# Side-chain swaps in a nanobody against a BMC domain protein

The target is a bacterial BMC domain protein.

Target sequence: MPLKTPMFKAPDLTIQPEAFAGLEVSGIPRGLVCLDALVKKAASRIVLANPVSPGKFLILIDGTVAEVEESLLEAERIAGDQLIDRFFLPFAHSQLEAGVFGLTNVKSDDSLGIVECATTCAGIRSCDAALKASEVQLLVIHLSAGIGGKCWYAFAGELYDVQASVLAATNAIDQGGKLLGSEIIPAPHPEFLESLGLG

Starting nanobody, numbered sequentially along the chain: QVQLQESGGGLVEAGGSLRLSCLGSGLTFSLKAMGWFRQAPGKEREFVASINWSDGPTNYADSVKGRFTISRDNAKNTVYLQMSSLKPEDTAVYYCAGLPSSNTAVWGQGTQVTVSS

Co-folded model of the target and the binder:
């Protein structure tokens, strides 16, 4: 059962790191080499380092801008031709890491924006852009598990805020070409919200 | 299908003003919202402003609040960005974006704005 429950200890979310970054590697053995090289290169904190569907290796780190950038560059170099995607977010939105660990609080009756991405890195990168574009609240971000390595997330707010944030999210993904879809649900039905644990 | 065409870019001195226009065309859509984004050299494209198409609420990036005003003319399928008190850091290619009923964003080709000191 060595990596069956592969979550590293959840980070202390009261710490506000300067930067958040990650990469996805197609081979699990290469991903483990990347992880070792990354921690040897700089004092970045490991947020998550797991095999994920469909058999890729996901690494998330945070720390100072300099430490995170140095670690990420080293891991990218090692990943080489097995690098699927990466992100680097100096001054990431404060809701983002909490959402990754499922620690978000939500308002239940606001309009929803929903975005789906081909990679977890594209999802995290675009979610940050969405959260920064308007006053929306992140409800959920789902990284890869059970959905073939994709990512999706949902946020809530006033309809015009959700519209701005969907535009910003799609902008961030279009530069990377990983958008699978986006939708807006104005005034979602109470039974819909209840079934998702949002009501 | 929706097509967006920006116009009104150019060279302007710091402290000056410029008005960008974005004309939307297409026969079978209704826009829900429109917005402006910009990309400075060596940087990622960033959100500037958005407007809800039907009732007109707006959003602005903090860096442009109080200086830029987004507006729309529904009869002409046009959104505007009135830029005033321009600074050299506003130099960028400005892109129009639209959110049609399909919820799949559409983009214009961009118009260059250069603010000289």
């Amino acid at each position: 059962m060595p990596l069956k429950t592969p979550m590293f200890k959840a980070p202390d979310l009261t710490i506000q790191p300067e930067a958040f970054a990650g990469l996805e590697v197609s081979g699990i053995p290469r991903g483990l080499v990347c992880l070792d090289a990354l921690v040897k290169k700089a004092a970045s904190r490991i947020v998550l380092a797991n095999p994920v569907s469909p058999g890729k290796f996901l690494i998330l780190i945070d720390g100072t801008v300099a430490e995170v950038e140095e670690s990420l560059l080293e891991a990218e170099r090692i990943a080489g031709d097995q690098l699927i995607d990466r992100f680097f977010l100096p001054f990431a939105h404060s809701q983002l890491e909490a959402g990754v660990f499922g620690l978000t609080n939500v308002k239940s009756d606001d309009s929803l924006g929903i975005v789906e991405c081909a990679t977890t890195c594209a999802g995290i990168r675009s979610c940050d852009a969405a959260l920064k574009a308007s006053e929306v609240q992140l409800l959920v971000i789902h990284l890869s598990a059970g959905i073939g390595g994709k990512c999706w997330y949902a946020f809530a707010g006033e309809l015009y805020d959700v519209q701005a944030s969907v535009l910003a999210a799609t902008n961030a993904i279009d530069q990377g070409g990983k958008l699978l879809g986006s939708e807006i649900i104005p005034a979602p039905h109470p039974e819909f919200l209840e079934s998702l644990g949002l009501g | 299908q929706v097509q967006l065409q920006e116009s009104g870019g150019g060279l302007v001195e710091a402290g000056g003003s410029l008005r960008l226009s974005c004309l939307g065309s297409g026969l079978t859509f209704s826009l829900k919202a429109m917005g402006w984004f910009r990309q400075a050299p060596g940087k990622e494209r960033e959100f500037v402003a958005s407007i809800n198409w039907s009732d007109g609420p707006t959003n602005y990036a903090d860096s442009v609040k109080g200086r830029f005003t987004i507006s729309r003319d529904n009869a002409k399928n046009t959104v505007y960005l009135q830029m005033s008190s321009l600074k050299p850091e506003d130099t960028a290619v400005y892109y129009c974006a639209g959110l049609p009923s399909s919820n799949t964003a559409v983009w214009g080709q961009g118009t260059q704005v250069t603010v000289s000191s």

All structures and binding changes here are computed rather than measured, and reflect a model's assessment of each variant's interface.

## CDR3 and the CDR2 loop

Round 1 swaps the binder's Gly98 to Ser. Predicted binding to the target after this swap is greatly reduced. Gly98, in CDR3, only grazes target Leu167, and with serine the model cannot place the binder reliably. The loop may need glycine's small size or backbone freedom here. The starting sequence remains the working design.

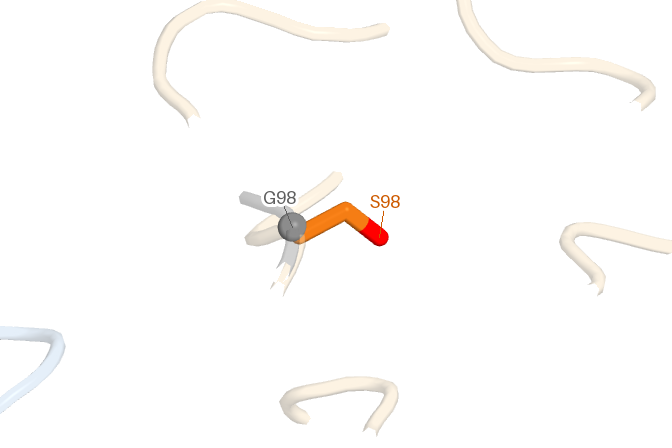
Gly98 to Ser is laid onto the earlier pose, with the old residue gray and the new orange; target residues, blue in close-ups, are too distant to appear. The close-ups each come from a single predicted structure, whose polar contacts are dashed; the description keeps to bonds found in a majority of the models.

Round 2 combines Asp55 to Ser in CDR2 with Thr104 to Gln in CDR3. Following these swaps, predicted binding is enhanced. Position 55 has no persistent target contact in either form. Thr104 has none either, but the longer glutamine brushes target Leu179 and Ser182, while the binder's Phe47 gains packing against target Ala168. Added reach or the removal of a negative charge could help, although neither swap can be credited alone. Both enter the working design.

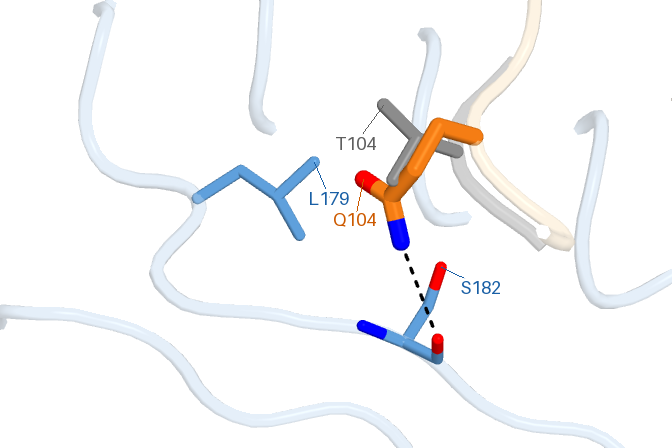
Thr104 to Gln is shown with target Leu179 and Ser182.

Round 3 changes Pro57 to Gly in CDR2. The variant is predicted to leave the nanobody better able to bind. Proline rests against target Tyr160, whereas glycine hardly meets it, so direct contact does not explain the gain. A more flexible backbone may let neighbouring residues settle more favourably. Gly57 is carried forward.

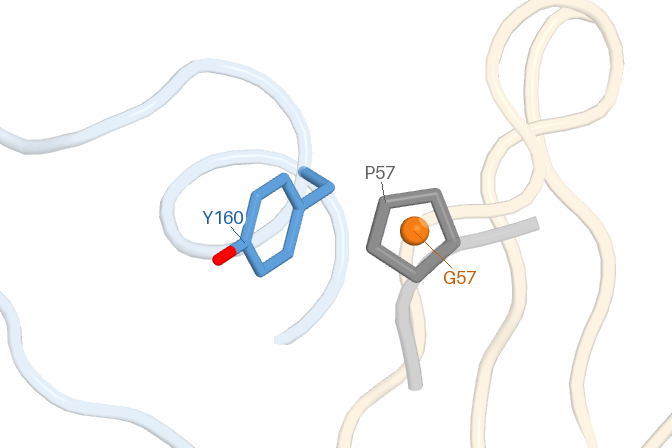
Pro57 to Gly is shown with target Tyr160.

## CDR1 and the margins of the interface

Round 4 swaps Ala33 to Gly in CDR1. For this variant, the modelled interface binds far worse. Alanine packs against target Gln163, and without its methyl group no dependable binding arrangement emerges. That small group may fill space at the interface or help hold the backbone in shape. Ala33 stays.

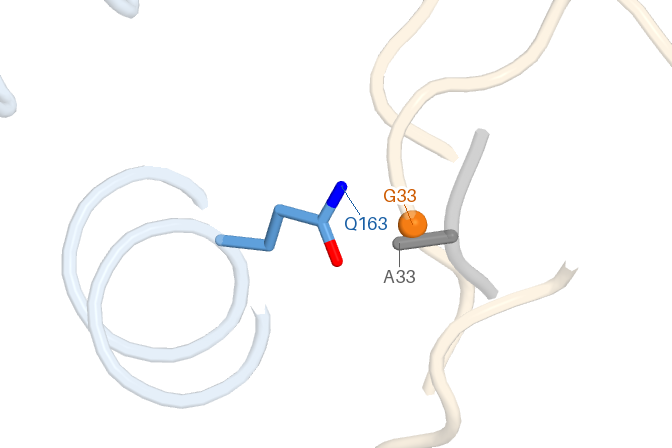
Ala33 to Gly is shown with target Gln163.

Round 5 changes Phe29 to Ser, also in CDR1. With this swap, binding is expected to stay about level with the working design. Neither residue engages the target consistently, which probably explains why losing an aromatic ring matters so little. The swap is not retained.

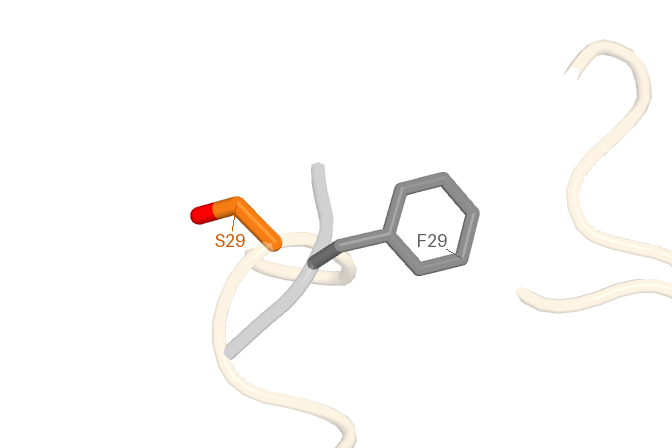
Phe29 to Ser is shown, with no target residue near enough to draw.

Round 6 pairs Thr58 to Pro in CDR2 with Ala105 to Ile in CDR3. Computed binding after these swaps is sharply reduced. Thr58 lightly touches target Tyr160, and Ala105 skims target Leu167 and Thr170, but the variant has no reliable placement. Proline could distort the backbone, or the branched isoleucine could crowd the target helix. Their effects cannot be separated, and both are discarded.

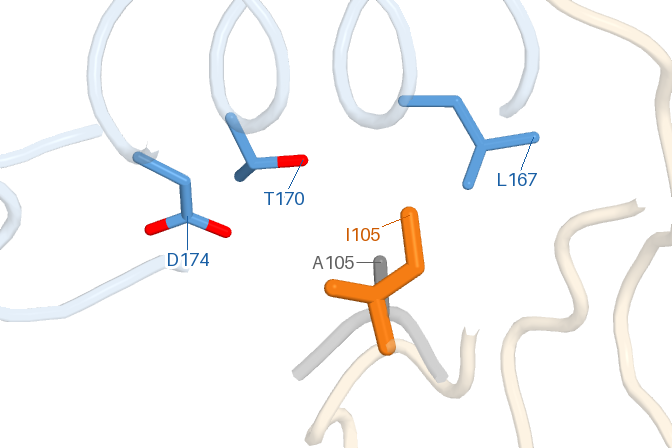
Ala105 to Ile is laid onto the earlier pose beside target Leu167, Thr170 and Asp174.

## CDR3 at the target strand

Round 7 swaps Asn103 to His. Following this change, predicted binding is reduced. Asn103 ties CDR3 to a target strand: its backbone hydrogen-bonds to Ser182, and it also hydrogen-bonds to Glu183 and packs against Glu183 and Ile184. Histidine sustains none of these contacts, suggesting that its ring fits poorly where the compact amide sits. The working design keeps Asn103.

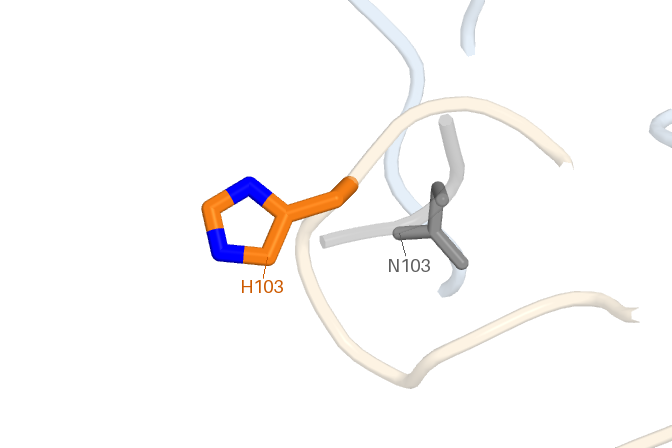
Asn103 to His is shown with the old binder laid onto the new pose and no target residue close enough to draw.

Round 8 changes Asn103 to Gln. This variant is predicted to leave the binder less able to bind. Glutamine still packs against target Ile184 but loses the hydrogen bonds to target Ser182 and Glu183. Since it carries the same amide one methylene farther out, the site appears to select for length as well as polarity. The swap is dropped.

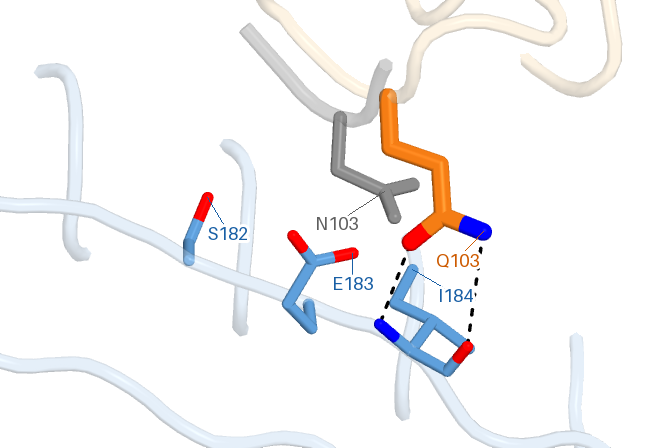
Asn103 to Gln is shown with target Ser182, Glu183 and Ile184.

## The loops around the target helix and strand

Round 9 swaps Asn52 to Ser in CDR2. For this variant, the computed interface binds better. Serine preserves asparagine's hydrogen bond to target Gln163 and adds packing against target Tyr160, although the binder's Asn59 loses its hydrogen bond to that tyrosine's backbone. A short hydroxyl side chain plausibly lets the loop sit closer to the helix while still satisfying its polar partner. Ser52 joins the working design.

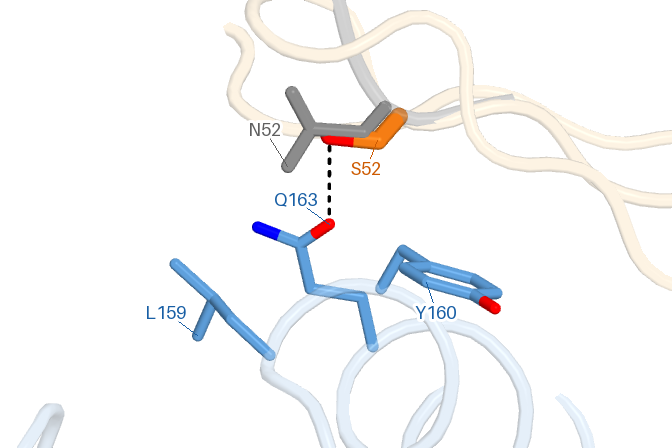
Asn52 to Ser is shown with target Leu159, Tyr160 and Gln163.

Round 10 combines Thr28 to Ile with Phe29 to Ser in CDR1. Once both are made, binding is expected to remain roughly level with the working design. Neither position has a lasting target contact before or after, so this stretch seems to lie outside the binding surface. Neither swap is kept.

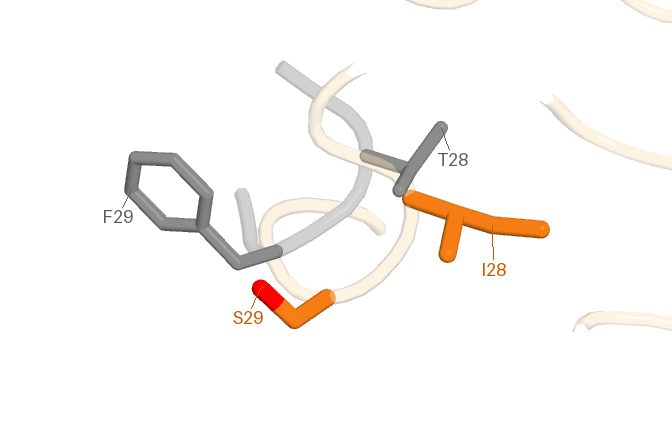
Thr28 to Ile and Phe29 to Ser are shown, with no target residue within drawing range.

Round 11 changes Asn103 to Lys in CDR3. Modelled binding after the swap is reduced. Although lysine could in principle pair with target Glu183, it makes no stable contact, and asparagine's bonds to the strand disappear. Elsewhere, the binder's Leu99 gains packing against target Val166, while its Arg45 stops packing against target Asn171. As with histidine and glutamine, a larger side chain seems unable to reproduce asparagine's geometry. Asn103 remains.

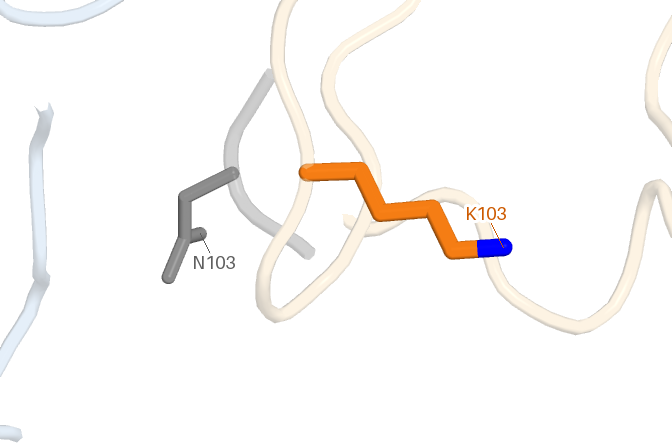
Asn103 to Lys is shown with the old binder laid onto the new pose and no target residue near enough to appear.

Round 12 again swaps Phe29 to Ser alone, now with Ser52 present. Following the swap, predicted binding is essentially unaltered. Position 29 still forms no regular contact with the target as either residue, and phenylalanine stays.

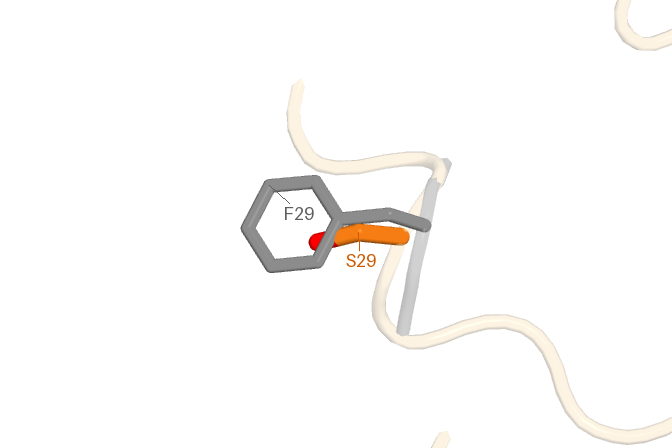
Phe29 to Ser is shown, with the target too distant to draw.

Round 13 makes Thr28 to Ile by itself. The variant is predicted to leave the nanobody about as able to bind as before. Exchanging a hydroxyl for more hydrocarbon apparently matters little where neither side chain holds a target contact. Thr28 is retained.

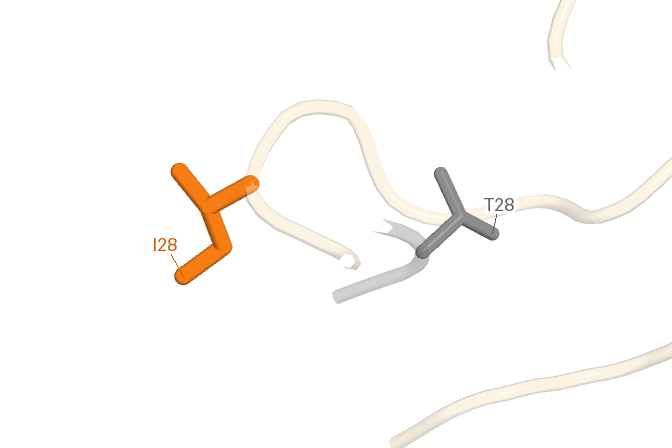
Thr28 to Ile is shown with the old binder laid onto the new pose and no target residue in range.

## Along the target helix and beside it

Round 14 pairs Lys32 to Asn in CDR1 with Ala97 to Thr in CDR3. For this variant, the predicted interface binds much worse. Lys32 only brushes target Gln163, whereas Asn32 packs against it and bonds to it through the binder's backbone. Ala97 just reaches target Leu167, whereas Thr97 packs against target Leu167 and Asn171 and hydrogen-bonds to the latter. The binder's Leu99 also gains contact with target Val166.

However, framework Arg45 loses its packing and its hydrogen bonds with target Asn171. Thr97 may compete for that partner and displace a more valuable interaction, though the pair of swaps leaves the cause uncertain. New contacts evidently need not make up for old ones, and both swaps are rejected.

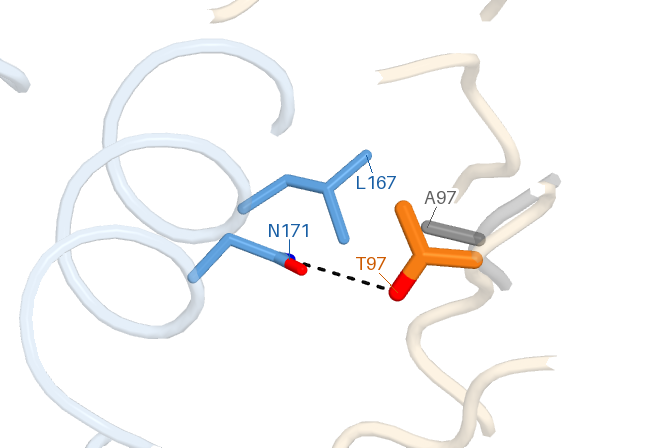
Ala97 to Thr is shown with target Leu167 and Asn171.

Round 15 swaps Asn59 to Asp in CDR2. With this change, binding is expected to fall far below that of the working design. Asn59 packs against target Ser134 and Ala164 and hydrogen-bonds to target Asp161; with aspartate, the model finds no convincing complex. Aspartate has nearly the same shape but lacks the amide's hydrogen-bond donor and would put a negative charge beside another, a likely reason for the loss. Asn59 stays.

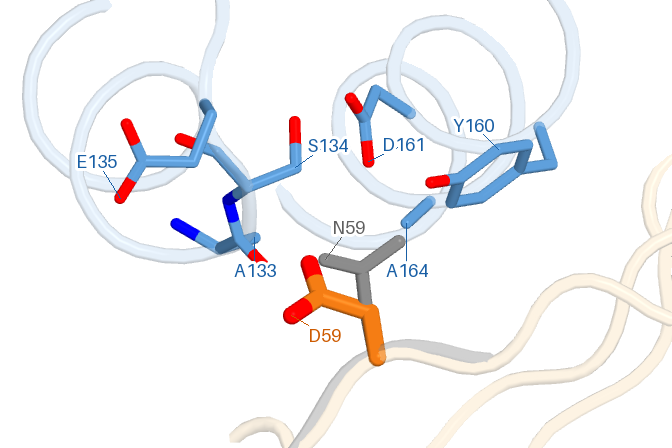
Asn59 to Asp is laid onto the earlier pose among target Ala133, Ser134, Glu135, Tyr160, Asp161 and Ala164.

Round 16 combines Phe29 to Ser in CDR1 with Trp53 to Arg in CDR2. Predicted binding after these swaps is about unchanged. Neither the aromatic residues nor their polar replacements maintain contact with the target, even though position 53 adjoins the binder's Ser52. The pair is not carried forward.

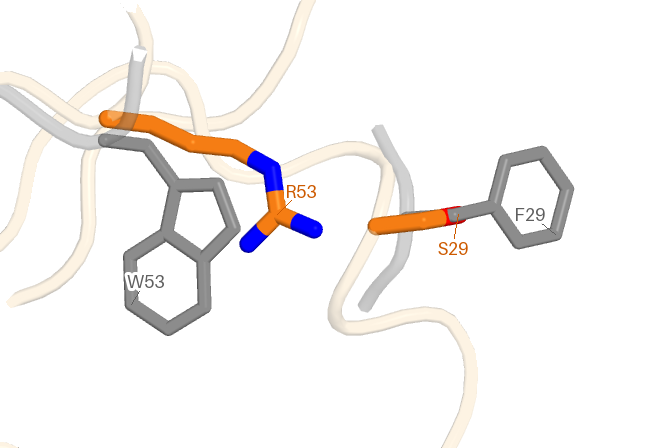
Phe29 to Ser and Trp53 to Arg are shown, with no target residue close enough to include.

Round 17 makes Trp53 to Arg alone. Following this swap, computed binding is largely unaltered. Position 53 stays disengaged as either residue. The binder's Phe47 loses its packing against target Ala168, which suggests that this particular contact is dispensable. The working design keeps Trp53.

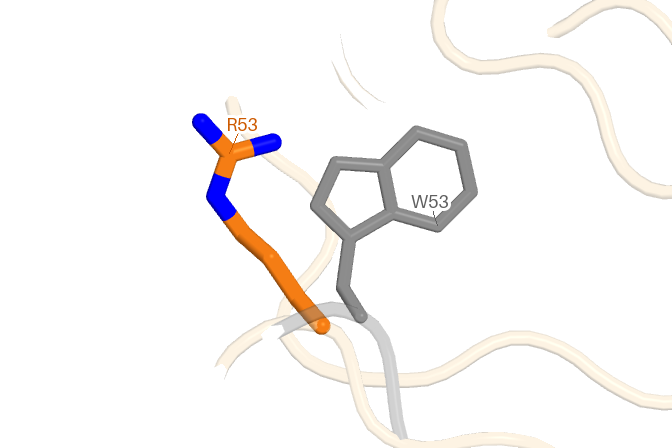
Trp53 to Arg is shown, with no target residue near enough to draw.

Round 18 swaps Ser52 to His in CDR2. The variant is predicted to leave the binder far less able to bind. Histidine, like serine, packs against target Tyr160 and hydrogen-bonds to target Gln163. The losses lie elsewhere: the binder's Ala33 no longer packs against target Gln163, nor its Asn103 against target Glu183. The bulkier ring may shift the binder on the helix, which would fit serine's advantage over asparagine too. Ser52 is retained.

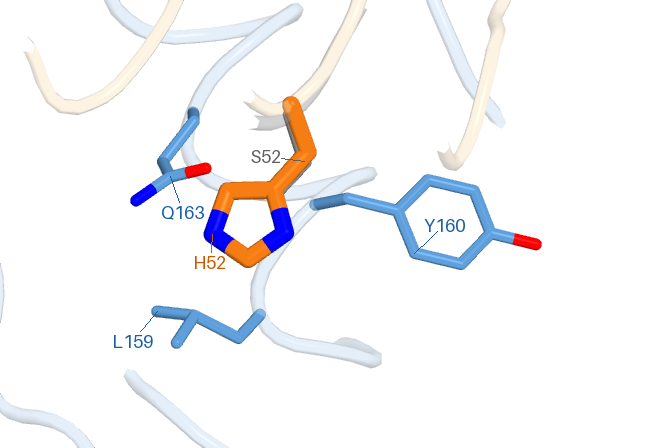
Ser52 to His is shown with target Leu159, Tyr160 and Gln163.

## The interface as a whole

The best design carries Asn52 to Ser, Asp55 to Ser, Pro57 to Gly and Thr104 to Gln. It is predicted to bind far better than the starting nanobody, and its interface is modelled with confidence.

Final sequence: QVQLQESGGGLVEAGGSLRLSCLGSGLTFSLKAMGWFRQAPGKEREFVASISWSSGGTNYADSVKGRFTISRDNAKNTVYLQMSSLKPEDTAVYYCAGLPSSNQAVWGQGTQVTVSS

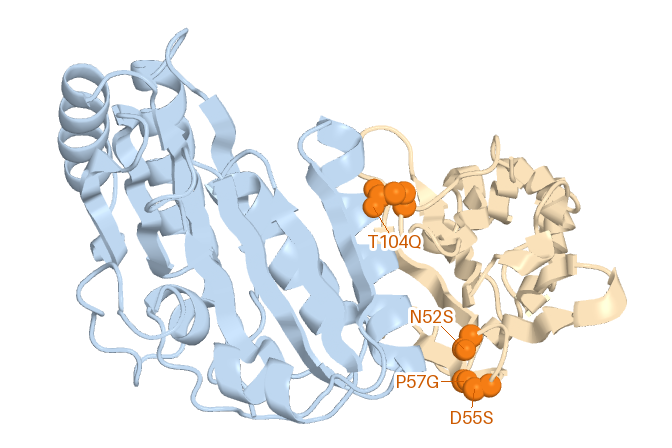
The final complex is shown with the target pale blue, the binder pale orange and the side chains that differ from the start as orange spheres.

The predictions favour a binder that covers the target's helical face from Tyr160 to Gln175 and also holds the nearby strand. The binder's Phe37, Phe47 and Leu99 supply hydrophobic packing around target Ala164, Leu167 and Ala168. Framework Arg45 hydrogen-bonds to target Asn171 and Gln175, and Trp107 to target Asp174. These binder residues are never swapped, so their importance is inferred from their contacts.

In the binder's loops, the predictions favour short polar side chains: Ser52 against target Gln163, a neutral Asn59 against target Asp161, and Asn103 against target Ser182 to Ile184. They also favour alanine at binder position 33 and glycine at 57 and 98. Ser55 and Gln104 are supported as a pair, with Gln104 hydrogen-bonding to the backbone of target Ser182 in the final complex.

The predictions argue against greater bulk at binder positions 52, 98 and 103, an acid at 59, and glycine at 33, as well as Pro58 combined with Ile105 and Asn32 combined with Thr97. The swaps tried at 28, 29 and 53 offer no expected gain in binding.